The starting design is a 69-residue minibinder that lays a strand and a helix against its target, an HTH lysR-type domain-containing protein from Bacillales.

Target sequence: MELRHLQYFVTVAEELHFGRAAARLNMTQPPLSQQIKQFEEELGFPLFHRSKRVVELTAAGKVFLHEVRGVLQQLDKAVDHARHTARGELGKIIIGFVGTATYDILPPVVREFRELYPSVSIELQQLSVPQQLEALLNGEIDIGFYTLHRRMKN

Starting binder: MSRRPRVVSLTVSRVEGGIVRFRLPVRNPDDGEEISWDGLIPERRADRLAEPLAYLFMEIVERRARRAQ

In silico complex, binder last:
């Protein structure tokens, strides 16, 4: 099992079209299709149902897509952690937030955090809750926030 | 100075695609003040990332409150 097979699989799963997936990967379609077929043979089960008109994930393919996205995210974080450590940085955190509900609180909190932990890079992205879900699935943000409550109870 | 704020409990519900919704209440052991975050995180990170980040944000909020006095 090779890392590139995971990346090919995710790309085909997102496009559900081998031609479009190949274009994203700067490949032609025949080698991509062959790599996916070889990967399925190595796994011992199909990831896609194929017909002349339709490409769709199998039940196993849906489960595997979820797991592979987690693996790729963790790999990216491991590399980022190592890179930041080599540079004397503690890491990078990308935070999604919902607009006006956090406008007065989140920027000042982040500013104070940067002063306390200058080796940590923080990026904020204003995203609606549905946009946060998509970004989390794609590994574009690390965490999303949409409400801060003070004094939940006494 | 007293002990660090502690997570009271993590409430989690599944959304989809391995993403969970969480509520992360953090209680300051000195005065019982509770602040909570509602958010979204990959399920596999729920206890490692959200919890430490909530502690960091809580510490920052408390430090600001002390400086303002």

The binder's third strand pairs backbone to backbone with the target between Gly144 and Arg151, while Phe57 and Ile60 on its helix lean against target Val109. Throughout, residues numbered above 69 are the target's, and the rest are the binder's. Nothing is measured in the lab: structures are predicted, and each effect is judged from the computed interface.

## Variant 1

F22A, E34D, I35W and R45I together rank worse than the start. Originally Phe22 rests against target Ile143 and Phe145, Ile35 meets Leu148 and Arg150, and Arg45 forms a salt bridge with Asp142. Removing the ring or the charge could hurt, but the variant cannot be placed reliably enough to tell.

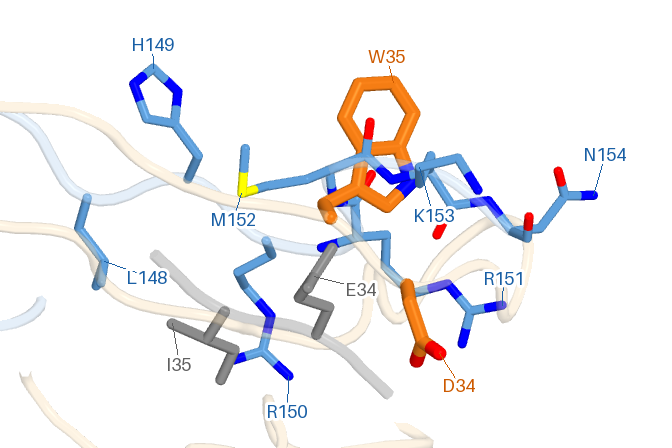
E34D and I35W on the earlier pose near target Leu148 and Arg150, with old side chains gray, new ones orange and target residues blue. In every panel, a dashed line is a polar contact in that particular model; some don't hold up in repeat predictions, and the text doesn't count them.

## Variant 2

With R23L, R44L, R45W and L49Q, the design ranks worse. The three arginines make polar contacts with target His149, Gln74 and Asp142, respectively. Hydrophobic replacements probably forfeit these, though the new pose is uncertain.

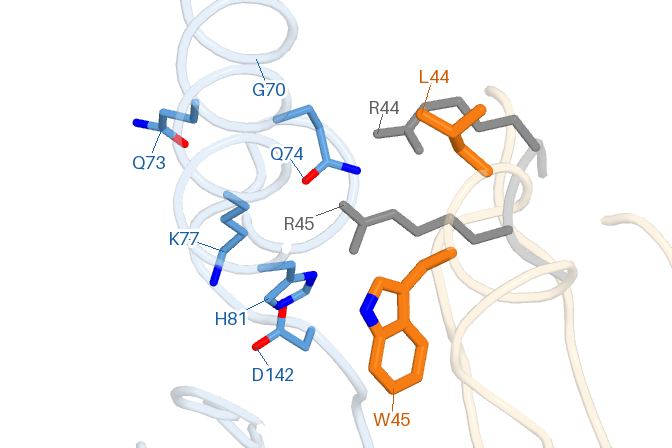
R45W and R44L near target Gln74, Lys77 and Asp142.

## Variant 3

The combination of F22S, L40T and R44Q ranks worse and has no dependable pose. In the start, Leu40 nestles against target Leu133 and Leu136. Small polar side chains there and at position 22 would be expected to cover the hydrophobic surface poorly.

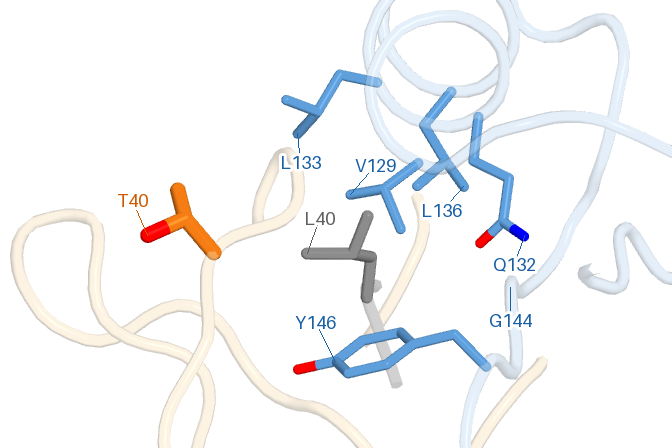
L40T on the earlier pose, beside target Leu133 and Leu136.

## Variant 4

L40T, now with R45E and R63F, ranks worse. The binder's placement is unclear, but Glu45 would put an acid where arginine pairs with target Asp142. L40T is also suspect, although it is never tested alone.

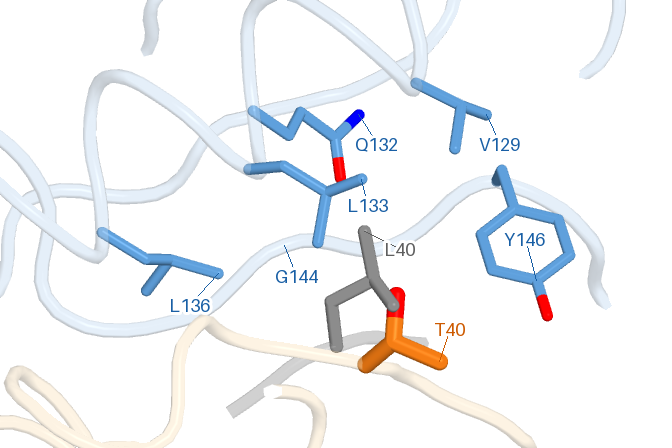
L40T on the earlier pose, near target Leu136, Gly144 and Tyr146.

## Variant 5

L56E alone ranks better and becomes the working design. On the binder helix, Leu56 lies against target Phe113; glutamate instead rests against Tyr117 and hydrogen-bonds to it. A carboxylate suits a tyrosine hydroxyl, which may explain the gain. However, the pose also shifts, with the Glu34 backbone now pairing with target Arg150, so the benefit need not be local.

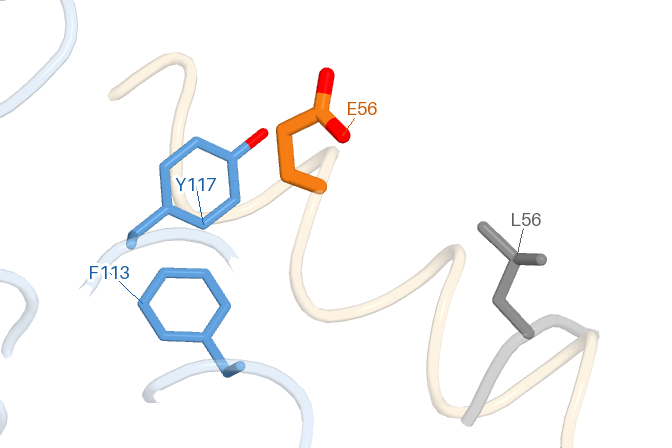
L56E near target Phe113 and Tyr117, with the old binder laid onto the new pose.

## Variant 6

Adding D38E, A50V, F57A and M58R makes the design rank far worse. Phe57 normally sits among target Ile95, Leu106, Val109, Val110, Phe113 and Ile143. Alanine would leave that pocket empty, and Arg58 would bring charge near Ile143 and Phe145. Both are plausible causes, but there is no trustworthy pose to check.

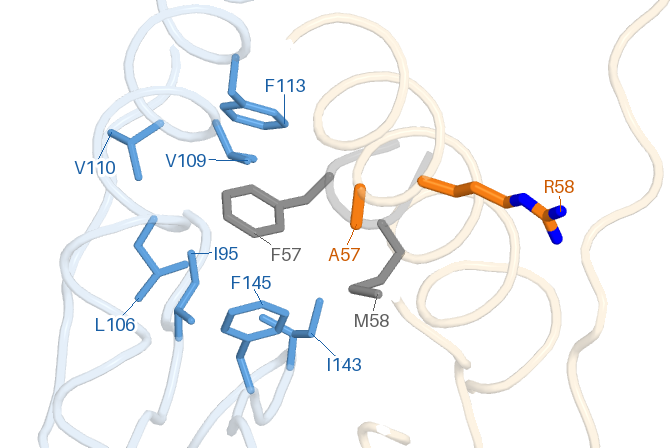
F57A and M58R on the earlier pose, among target Ile95, Phe113 and Phe145.

## Variant 7

I35R, P42L and R64V rank better and are carried forward. Val64 keeps the arginine's contact with target Pro108 and Val109 while giving up a salt bridge to Glu112, so a compact nonpolar group seems sufficient there. Leu42 meets Leu137 where proline met Leu136, and Arg35 stays against His149. No single mutation can be credited.

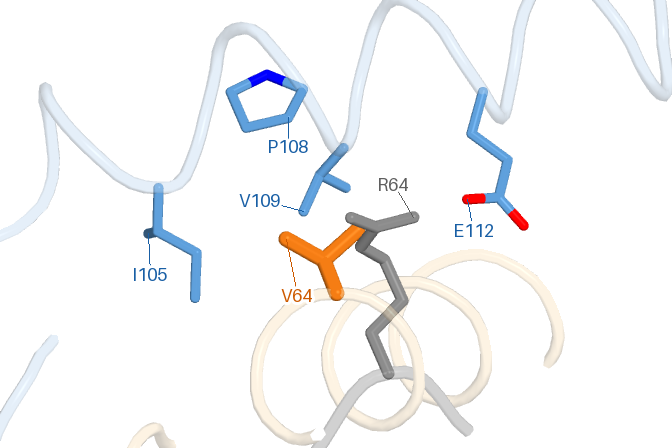
R64V beside target Pro108, Val109 and Glu112.

## Variant 8

The design ranks better with G39V, I60T and A65V, and all three stay. Val39 gives the strand a side chain that reaches target Phe145, and Val65 settles against Ile105, which alanine only grazes. Thr60 keeps the isoleucine's neighbours except Leu116. Fuller hydrophobic coverage may be responsible, though Arg35 also gains a salt bridge to target Asp104.

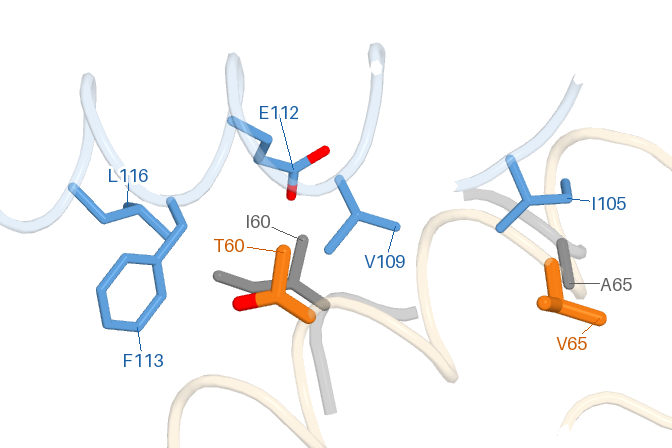
I60T and A65V against target Ile105, Val109 and Phe113.

## Variant 9

S36N, I41S, T60D and A68R rank far worse. Thr60 fits against target Val109, Glu112 and Phe113, whereas Asp60 puts a negative charge beside Glu112. That repulsion is a likely contributor, and the bridge from Arg35 to Asp104 also disappears. New hydrogen bonds from Asp60 and Arg68 to the target backbone apparently do not compensate.

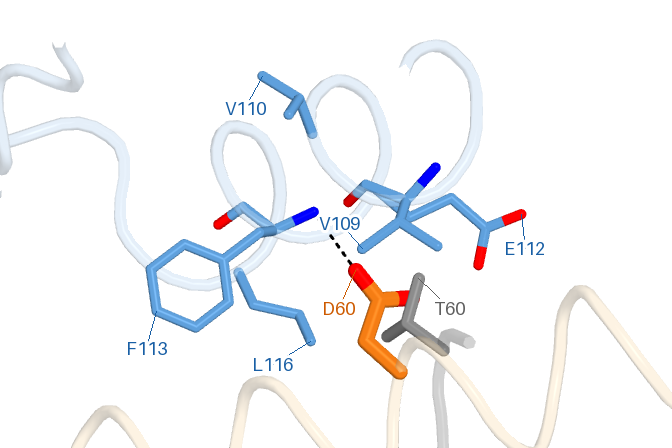
T60D beside target Val109, Glu112 and Phe113.

## Variant 10

R23H, E34D and L49Y leave the ranking about the same and are not kept. Asp34 retains backbone pairing with target Arg150 but loses the glutamate's salt bridge. Tyr49 meets His81 as leucine does, and position 23 is peripheral either way. New hydrogen bonds elsewhere may offset the losses.

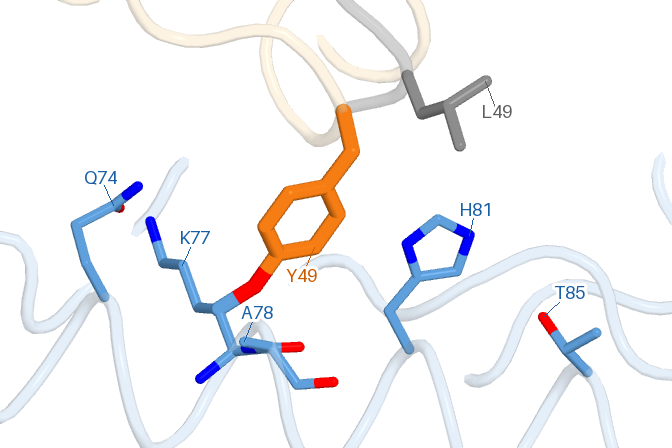
L49Y near target Lys77 and His81.

## Variant 11

E33D, W37Y, D38N and M58F rank better, giving a new working design. Tyr37 occupies the tryptophan's place against target Ile105, Phe145 and Thr147, and Asn38 preserves backbone pairing with Tyr146. Position 33 trades a salt bridge with Arg151 for a hydrogen bond to His149, while Phe58 makes no lasting target contact. These modest differences do not clearly explain the gain.

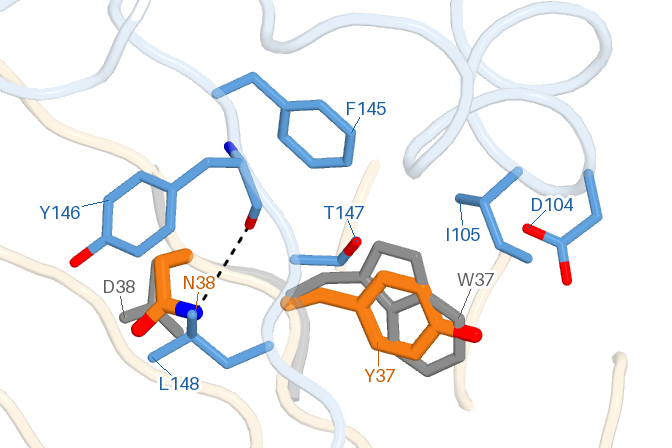
W37Y and D38N against target Ile105, Phe145, Tyr146 and Thr147.

## Variant 12

With D30K, Y37D and N38D, the design ranks far worse. Position 37 leaves its hydrophobic site and pairs with the backbone of target Arg150, and Ile41 replaces residue 38 opposite Tyr146. The strand has slipped out of register, plausibly because the ring anchoring it is gone.

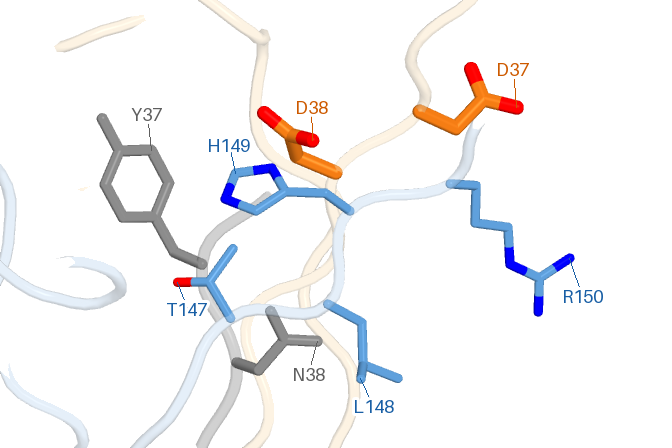
Y37D and N38D near target His149 and Arg150, with the old binder laid onto the new pose.

## Variant 13

A50I ranks about level with the working design, so alanine stays. Both side chains touch target Asp142, and extra hydrophobic bulk seems to offer little beside an acid.

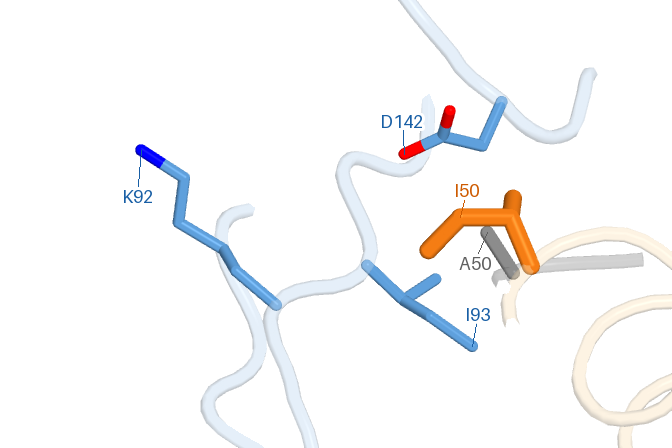
A50I near target Lys92, Ile93 and Asp142.

## Variant 14

The ranking hardly moves with D47N, which is dropped. Neither residue at this loop position holds a target contact, so its charge probably matters little.

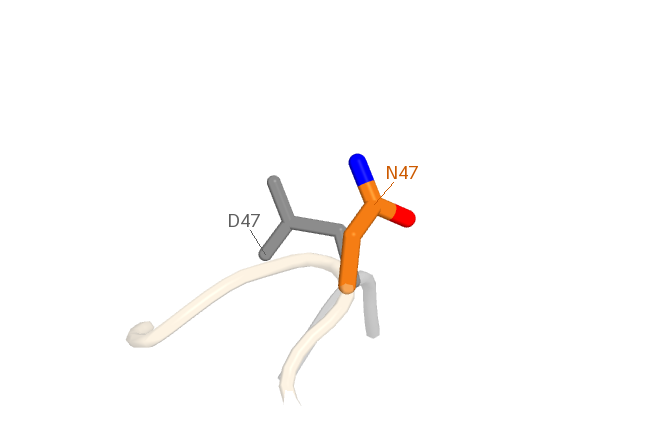
D47N, with no target residue close enough to draw.

## Variant 15

On its own, I41V ranks worse. Ile41 only brushes target Asp142, and valine brushes Asp142 and Leu136. The contacts do not account for this result.

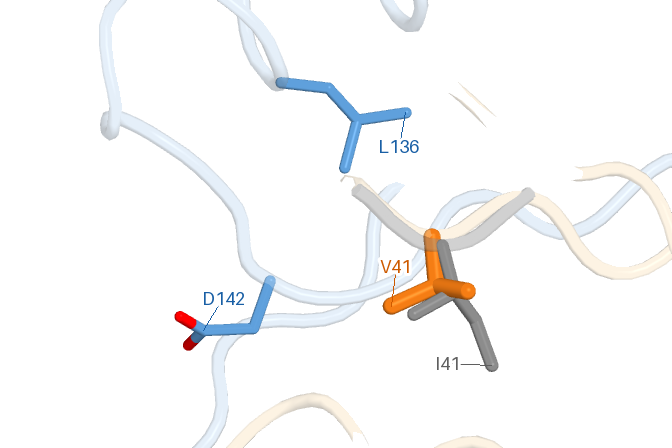
I41V near target Leu136 and Asp142.

## Variant 16

L49Y by itself ranks about the same and is set aside. This time tyrosine loses the leucine's contact with target His81, suggesting that this loop contact contributes little.

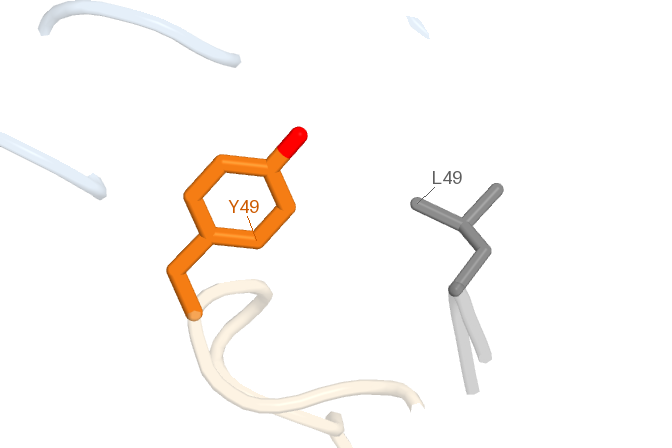
L49Y, with the old binder laid onto the new pose and no target residue near enough to draw.

## Variant 17

V7R, E16Q and D31T make no real difference to the ranking and are not retained. Position 7 has no stable target contact, position 16 skims Leu133 and Leu137, and position 31 skims Met152, before and after. These margins appear tolerant.

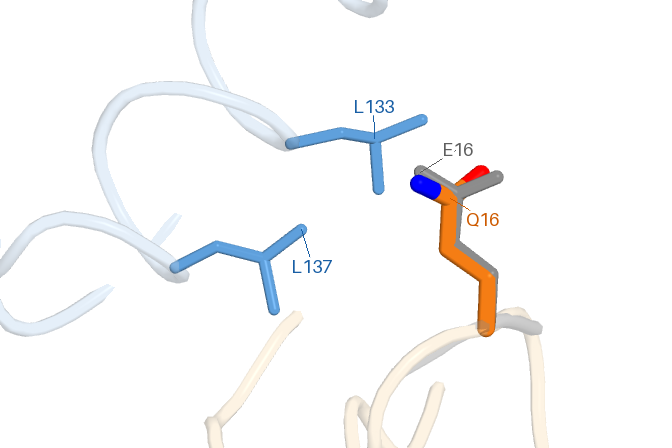
E16Q near target Leu133 and Leu137.

## Variant 18

The single mutation Y37T ranks far worse. The tyrosine's contacts with target Ile105, Phe145 and Thr147 vanish, Thr37 pairs with the Arg150 backbone, and Ser36 loses its pairing with Leu148. This echoes the slip in variant 12, now from one change. Since tryptophan and tyrosine both hold this site while aspartate and threonine do not, a large aromatic side chain probably anchors the strand.

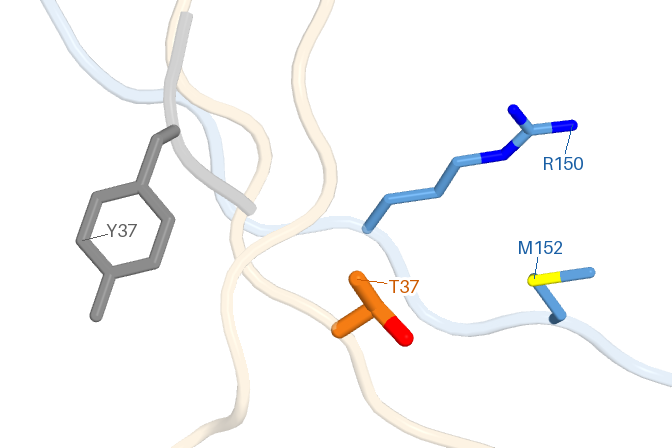
Y37T near target Arg150 and Met152, with the old binder laid onto the new pose.

## What the target wants

The best design overall is variant 11, which ranks far better than the start and has a confidently predicted interface. It accumulates the mutations of variants 5, 7, 8 and 11.

Final binder: MSRRPRVVSLTVSRVEGGIVRFRLPVRNPDDGDERSYNVLILERRADRLAEPLAYEFFETVERVVRRAQ

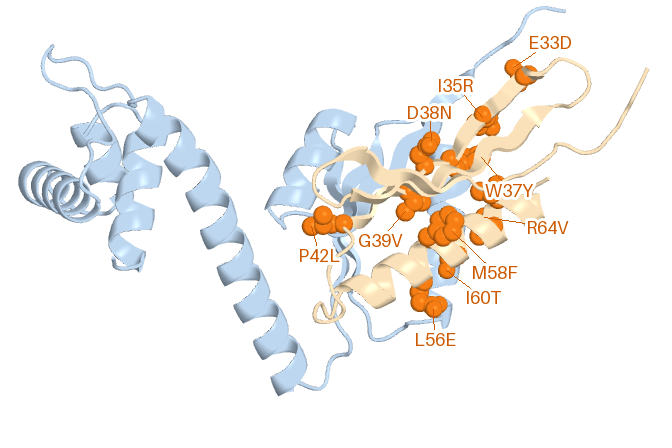
The final complex, with the target pale blue, the binder pale orange and side chains that differ from the start as orange spheres.

The predictions favor a binder strand paired along target Gly144 to Arg150, with an aromatic residue at binder position 37 against Ile105 and Phe145. Nonpolar side chains at 19, 39, 40 and 42 cover Phe145 and the target's leucine patch around Leu136.

On the binder helix, they favor glutamate at 56 beside target Tyr117. Grouped mutations also point to phenylalanine at 57 in the hydrophobic pocket, an uncharged residue at 60, and valines at 64 and 65 near Ile105.

They argue against small polar residues at 37 and against shortening Ile41. Less certainly, they disfavor threonine at 40, emptying the Phe57 pocket, and placing an acid beside target Glu112.